# Fitting a helical minibinder to a DUF1850 protein

How do you grip a patch of greasy rings with charged side chains right beside them? That is the problem posed by our target, a DUF1850 domain-containing protein from Alteribacter. Its aromatic residues invite nonpolar packing, but any charge buried along the way needs a partner to replace the water it loses.

The target sequence: MMRTTTLLAFLLLFTGGCQSEEKLYLVISDQENDQIYVEEPITQGEQITLSWIHSVEKTPWSEIYDVTEKGQLVLTETEFESFGAGVDFSGGTMTVEDGKVVVKDIDQPVESITWLHSRNAEHTVRIGDTKKAGFEDLPHHHAIELVIEER

Our starting binder, 91 residues long: MNFELLDDGNYEAIDLPVEYLRIGILAMMYFWKKLKENGISDEKIKEYSKEMAKRVNELLEKYAGKDAPEQLAKDLAEEVDKLVEEILKSQ

Computed backbone of the complex, before any changes:
């Protein structure tokens, strides 16, 4: 009577699958109704750009955010068209580059990126050079929130 | 004409530190626009912008931690108008 019980091999396969890598997700949602419009993976060190057309100047504006190792959003730079010169402004340095005013080195941590979405102002979200939400993709005059979630 | 510092409700954003920075930058842009409209040269606007930035930063600091974006925008618009008037009188 030979009963050979080979049970240990199954346990070894199961224990190897218990560690999961934390991932960062970019989530764009509606602050008024909690609807999620964008939910995509993002890697630390990538840049998020919120851009729009300033309603009075009719010129482009952008804000550039870094994603840290911990998934924190940091506003680092804002750009707009103007004839201004470099001065210190809200902890950053204002310079003129290629006909744009650039405020660099802002280093402002934020919990989220928020805006009142306007299709007339053409609010647009990019990761690097890739569009993630165009101004038609989100509801006009809704308060929008972009967060980084650790999952 | 006086409250064109705010875009289509940008002051309604929930993240106040970034919303206040946006309002401050809008004040600087309106300052430049107002001086350009009055024939002030780019070089002079650059020099005058140093004083405007100081005043903007002072107001941003005064409102830090407060939930009052409309009042900040109003005070910034008034401060822009004051400095523009001072500059134009000195021409």
């Amino acid at each position: 009577m030979m009963r050979t019980t080979t049970l240990l091999a199954f346990l070894l396969l199961f224990t190897g699958g218990c560690q999961s890598e934390e991932k960062l997700y970019l989530v764009i949602s509606d602050q008024e109704n909690d609807q999620i419009y964008v939910e995509e993976p993002i890697t630390q060190g990538e840049q998020i750009t919120l851009s729009w057309i300033h309603s009075v100047e009719k010129t482009p504006w952008s804000e550039i955010y870094d994603v840290t190792e911990k998934g924190q959003l940091v506003l680092t730079e804002t750009e707009f068209e103007s004839f201004g010169a470099g001065v210190d402004f809200s902890g950053g340095t204002m310079t003129v580059e290629d006909g744009k005013v650039v405020v660099k080195d802002i280093d402002q941590p934020v919990e989220s990126i928020t805006w009142l979405h306007s299709r007339n102002a053409e609010h647009t979200v990019r990761i690097g050079d890739t569009k993630k939400a165009g101004f038609e993709d989100l509801p006009h005059h809704h308060a929008i929130e972009l967060v980084i979630e650790e999952r | 004409m006086n409250f064109e510092l705010l875009d289509d409700g940008n002051y309604e954003a929930i993240d106040l530190p970034v919303e206040y920075l946006r309002i401050g930058i809008l004040a600087m842009m309106y300052f430049w626009k107002k001086l350009k409209e009055n024939g002030i040269s780019d070089e002079k606007i650059k020099e005058y912008s140093k004083e405007m930035a100081k005043r903007v930063n002072e107001l941003l600091e005064k409102y830090a931690g407060k939930d009052a974006p409309e009042q900040l925008a109003k005070d910034l618009a008034e401060e822009v108008d004051k400095l523009v008037e001072e500059i134009l009188k000195s021409q």

All the structures and binding outcomes here are computational predictions, not experimental measurements.

At the outset, the binder's first helix lies across the target's Trp61, Phe80, Phe83 and Phe89, and its Arg22 forms a salt bridge with target Glu63. The second helix covers target Val87 and Phe89. We compare each mutant with the template, meaning the best design so far.

## Pro17 to Ala

In this model, Pro17 to Ala appears to leave the binder no better or worse at binding. This first-helix proline grazes target Gln108, and alanine packs against it. Binder Lys33 also gains a salt bridge to target Glu57, without evident benefit. We keep proline.

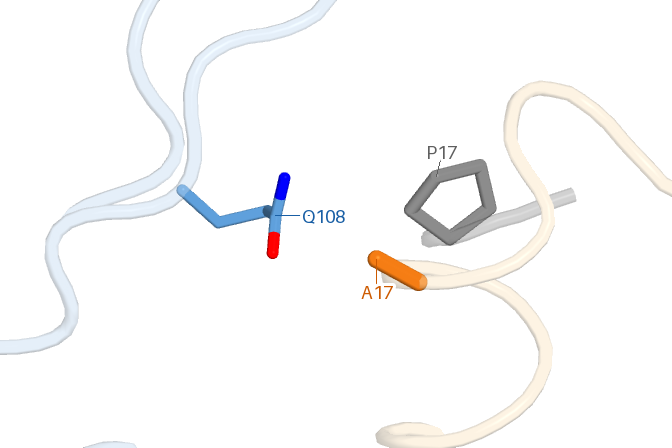
Pro17 to Ala beside target Gln108, with the old side chain gray, the new one orange and target residues blue. In every panel, a dashed line is a polar contact in that particular model; only those that persist from model to model count as bonds in the text.

## Asp7 to Glu, Met29 to Leu, Lys36 to Arg

This mutant, set against the template, is predicted to be a much stronger binder. Loop residue 7 loses its hydrogen bond to target Ser55. In the first helix, Leu29 keeps methionine's packing on target Trp61 and Phe80, and Arg36 keeps lysine's on target Phe83. Binder Ile45 and Lys46 now reach that ring too, while Lys50 leaves target Val87.

Less flexible leucine may be cheaper to hold in place, and arginine's flat end suits an aromatic neighbor, but we cannot divide the credit. All three changes enter the template.

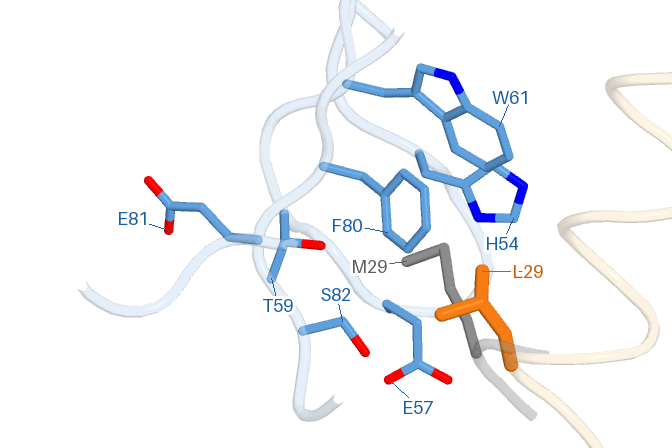
Met29 to Leu, with target residues including Trp61 and Phe80.

## Asp42 to Lys

Next comes Asp42 to Lys, and the result is a far looser predicted binder. The second-helix aspartate packs on target Phe83; with lysine, no reliable arrangement of the complex emerges. Perhaps positive charge is unwelcome near binder Arg36 and Lys46. Aspartate stays.

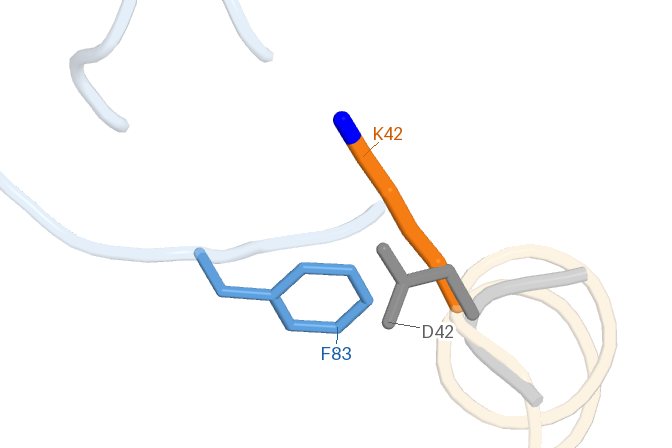
Asp42 to Lys beside target Phe83, with the mutant laid onto the template's pose.

## Ile14 to Arg

With Ile14 to Arg, modelled binding suffers badly. The loop isoleucine rests on target Thr114, whereas arginine only brushes target Gln108, and the binder shifts. A compact nonpolar side chain may help seat this loop, and we retain it.

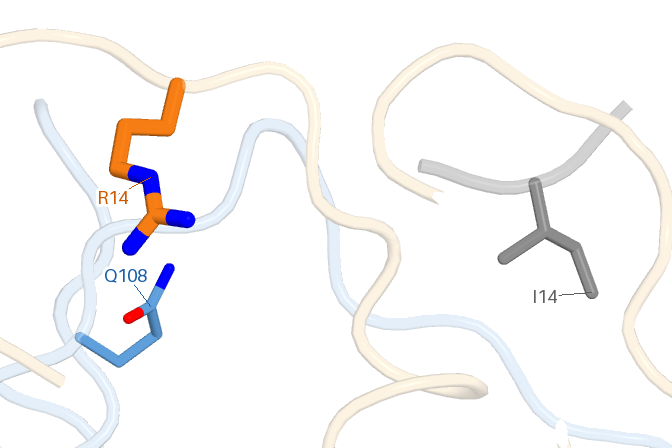
Ile14 to Arg near target Gln108, with the old binder laid onto the new pose.

## Leu5 to Asp, Asp15 to Asn, Trp32 to Phe

Computed binding strength for this mutant seems far lower than the template's. Loop position 5 has no lasting contact either way. Asn15, also in a loop, removes a like-charge pairing with target Glu111, but loses aspartate's hydrogen bond to that residue's backbone and its packing on target Val110.

In the first helix, Trp32 spans target Phe80, Phe83, Gly84, Met94 and Val101. The smaller phenylalanine misses Phe80 and Val101, a plausible cost, though not an isolated one. Nothing carries forward.

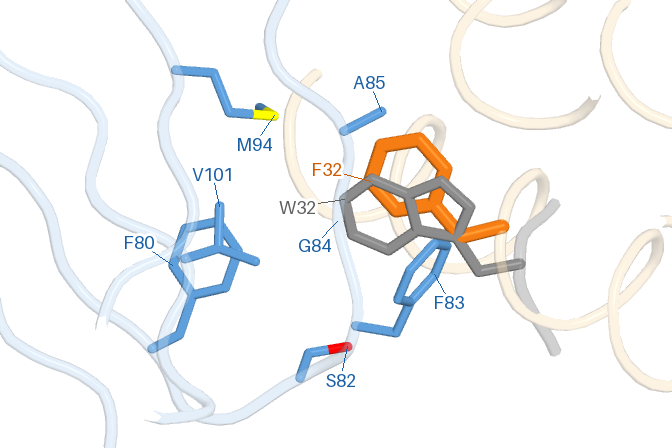
Trp32 to Phe among target Phe80, Phe83, Gly84, Met94 and Val101.

## Gly24 to Trp

Introduced into the first helix, Gly24 to Trp severely compromises predicted affinity. Glycine scarcely meets target Phe89, while tryptophan packs on it and on target Met94. But the binder moves: its Ile25 and Met28 lose target Phe89, and its Leu29 loses target Trp61. The big ring probably wedges the helix away, so glycine remains.

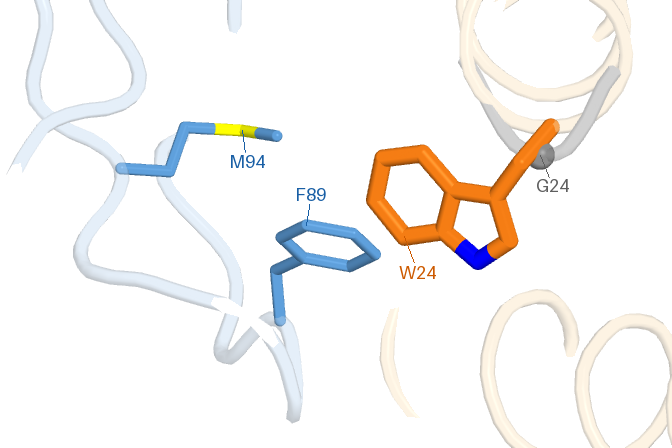
Gly24 to Trp with target Phe89 and Met94.

## Ile14 to His, Val18 to Phe, Arg36 to Leu

In this model, these changes appear to leave the binder much worse at binding. The original residues pack on target Thr114, Val110 and Phe83, respectively. The mutant cannot be placed with confidence, so we have no new contacts to read. Crowding at first-helix position 18 is one possibility, but any of the three could be responsible. The template stands.

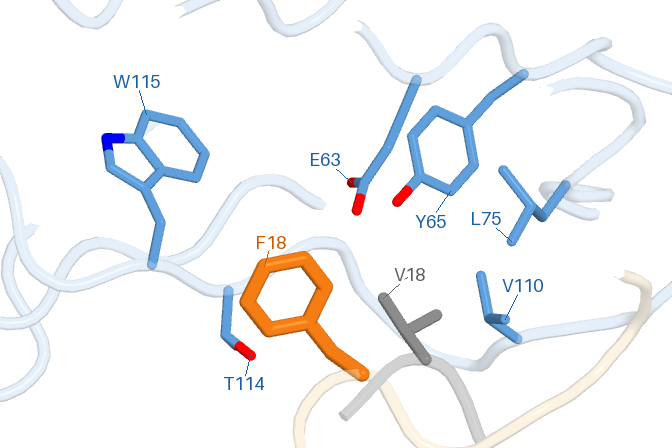
Val18 to Phe, laid onto the template's pose, near target Tyr65, Leu75, Val110 and Trp115.

## Asn10 to His, Pro17 to His, Trp32 to Val

Against the template, this mutant is expected to be a far weaker binder. His10, in a previously unengaged loop position, just reaches target Leu116, and His17 packs on target Gln108 as proline does. Val32 keeps only target Phe83 from tryptophan's broad footprint. That lost coverage is the likeliest explanation, and we discard all three.

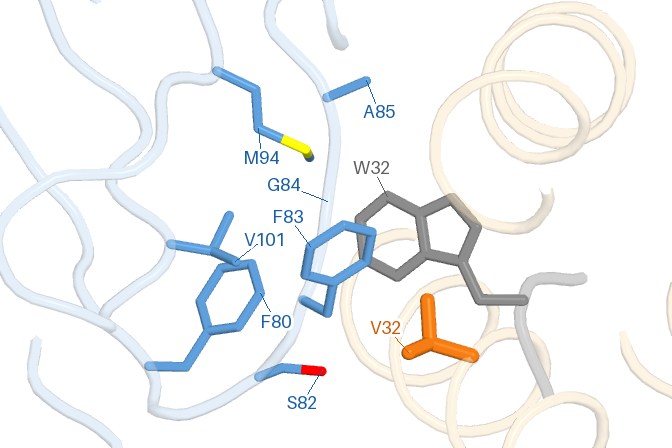
Trp32 to Val among target Phe80, Phe83, Met94 and Val101.

## Asp15 to Glu

Here we evaluate Asp15 to Glu, and the binder is modelled as looser than the template. Glutamate packs on target Glu111 but gives up the backbone hydrogen bond and the contact with target Val110. The pose shifts, and binder Leu21 trades target Phe89 for Gln108. The charge is the same, so the extra length presumably spoils the fit. We keep aspartate.

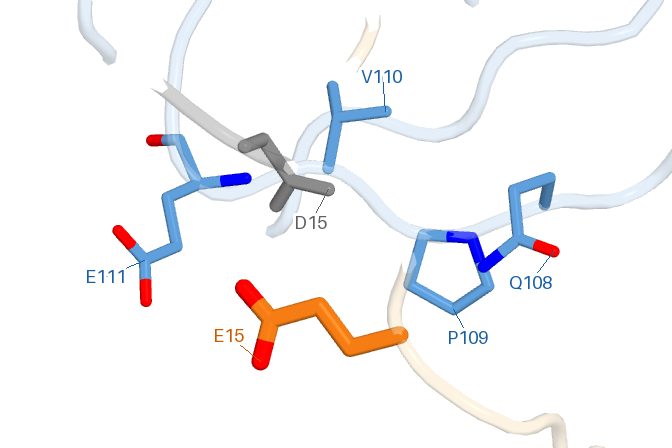
Asp15 to Glu near target Val110 and Glu111, with the old binder laid onto the new pose.

## Ala77 to Asp

As for Ala77 to Asp, predicted binding suffers. Neither residue at this third-helix position holds a target contact, and the contacts gained elsewhere do not explain the decline. Aspartate favors helices less than alanine does, so the cost may lie in the binder's own fold. Alanine stays.

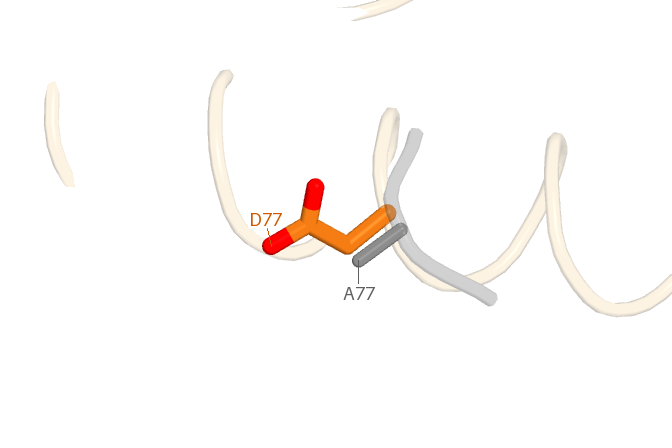
Ala77 to Asp, with no target residue close enough to draw.

## Leu26 to Tyr, Leu29 to Arg, Ser49 to Met

Modelled binding strength for this mutant seems well below the template's. Tyr26 keeps leucine's contacts with target His54 and Trp61 and adds Glu57. Arg29 stays on target Trp61 and Phe80, reaches Phe83, forms a salt bridge with Glu57 and hydrogen-bonds to the Glu81 backbone. In the second helix, Met49 reaches target Phe89, where serine skims Ala85 and Val87.

Yet the pose shifts, and binder Leu21 and Ile25 both lose target Phe89. The new contacts apparently fail to repay that disruption, and we drop the set.

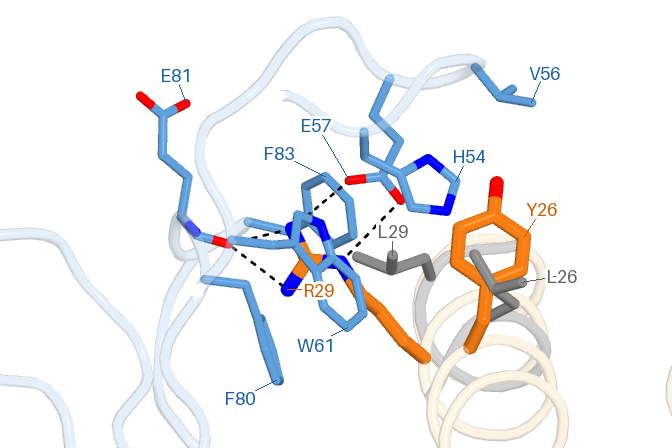
Leu29 to Arg and Leu26 to Tyr, with target His54, Glu57, Trp61 and Phe80.

## Leu21 to Glu, Leu26 to Glu, Lys46 to Arg

Together, these changes give a sharply reduced computed affinity. Glu21 loses leucine's packing on target Phe89, though it stays on Ile106, reaches Leu75 and hydrogen-bonds to Ser90. Glu26 remains on target Trp61 and now hydrogen-bonds to His54. Arg46, like lysine, packs on target Phe83 and Ala85. Pressing carboxylates against nonpolar surface probably costs more than the hydrogen bonds return. The template is unchanged.

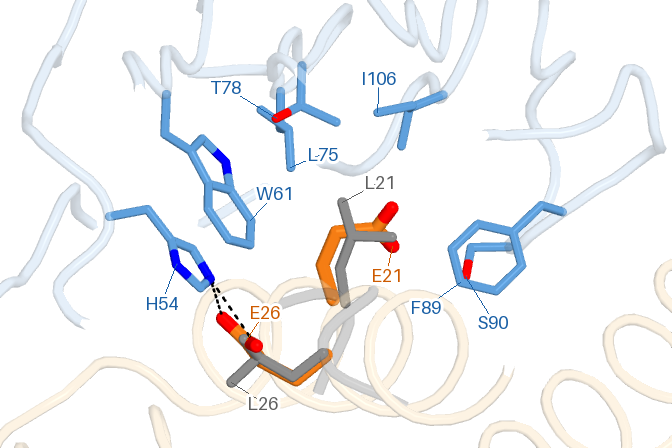
Leu21 to Glu and Leu26 to Glu, with target His54, Trp61, Phe89, Ser90 and Ile106.

## Lys46 to Glu

In this model, Lys46 to Glu appears to leave the binder better at binding. This second-helix residue lets go of target Phe83 and keeps Ala85. The first helix's contacts rearrange: Val18 gains target Leu75, Arg22 gains target Trp61, Leu26 leaves target His54, and Leu29 swaps target Trp61 for His54. Glutamate forms no salt bridge with the target, so the benefit may be indirect. It joins the template.

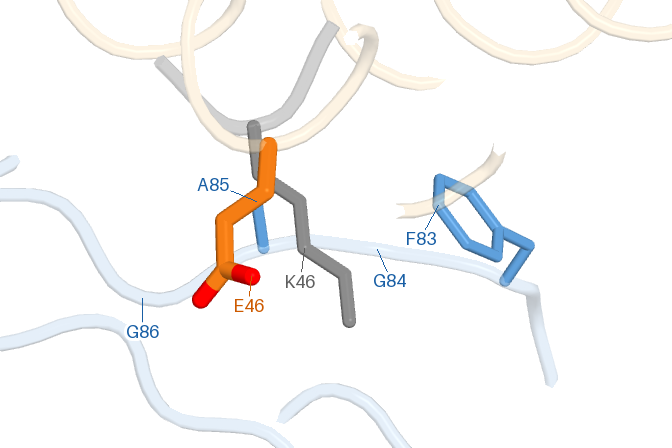
Lys46 to Glu beside target Phe83, Gly84, Ala85 and Gly86.

## Asp8 to Asn

The Asp8 to Asn mutant is predicted to be a much weaker binder than this new template. Neither loop residue stays in touch with the target. Elsewhere, binder Leu26 regains target His54, Leu29 loses target His54 and Val56, and Lys33 loses its hydrogen bond to the target's Val56 backbone. The contacts do not reveal why removing this charge matters so much. Aspartate remains.

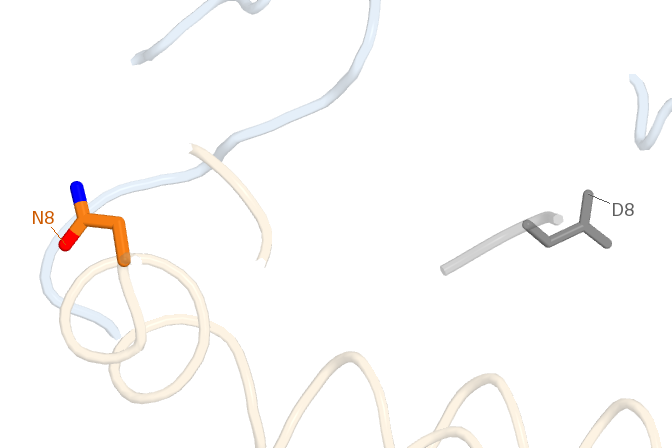
Asp8 to Asn, with the old binder laid onto the new pose and no target residue near enough to draw.

## Gly9 to Ser, Trp32 to Gln, Ala53 to Gly

Now we test these changes together, and get a far looser binder in the prediction. Ser9 loses the loop's faint touch on target Leu116. Gln32 packs on target Gly84 and Ala85 and hydrogen-bonds to the latter's backbone, but abandons Phe80, Phe83, Met94 and Val101. Gly53 loses alanine's packing on target Val87 and may loosen the second helix. Binder Arg22 also loses its hydrogen bond to the target's Thr114 backbone. Lost nonpolar packing seems a likely cause, and we keep none of them.

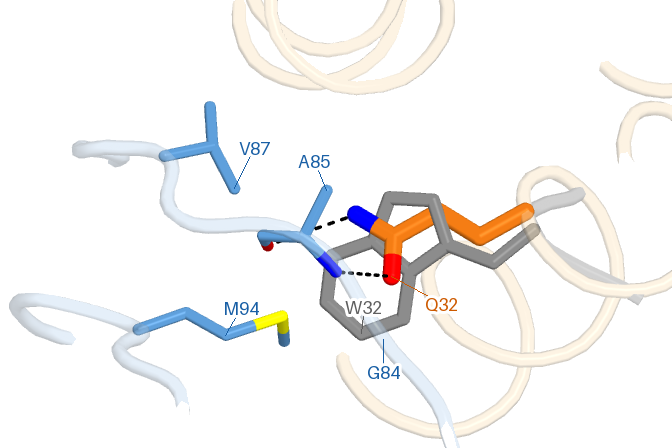
Trp32 to Gln near target Gly84, Ala85, Val87 and Met94, with the old binder laid onto the new pose.

## What this target asks of a binder

Our best design carries Asp7 to Glu, Met29 to Leu, Lys36 to Arg and Lys46 to Glu. It is predicted to bind far better than the start, with a confidently modelled interface.

Its sequence: MNFELLEDGNYEAIDLPVEYLRIGILAMLYFWKKLRENGISDEKIEEYSKEMAKRVNELLEKYAGKDAPEQLAKDLAEEVDKLVEEILKSQ

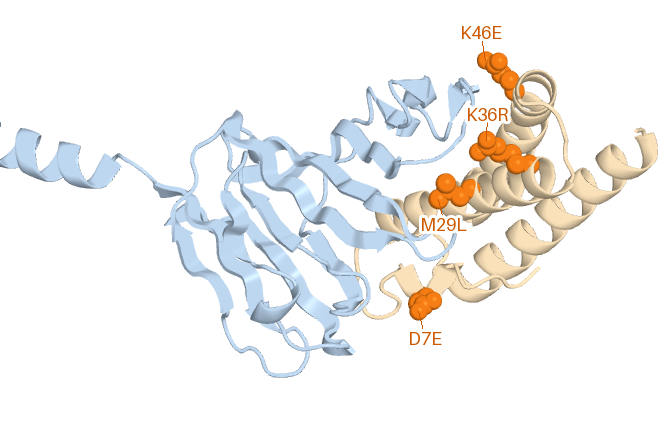
The final complex, with the target pale blue, the binder pale orange and side chains that differ from the start as orange spheres.

The predictions favor a nonpolar face on the first helix: Val18 on target Leu75, Leu21, Ile25 and Met28 on target Phe89, Leu26 on target Trp61, and Leu29 on target Phe80. Position 32 seems to need tryptophan's breadth, although it is never changed alone. Binder Arg36, Asp42 and Ile45 surround target Phe83, while the second helix adds small Ala53 on target Val87 and Val56 on target Phe89.

Polar side chains fit where they have partners: binder Arg22 with target Glu63, Lys33 with the target's Val56 backbone, and Asn57 with its Asp88 and Ser90 backbone. The models also prefer acids at binder positions 8, 42 and 46, short aspartate at 15, isoleucine at 14 and alanine at 77.

They argue against bulk at position 24, against carboxylates on the nonpolar face, and against new contacts that come at the price of packing on target Phe89.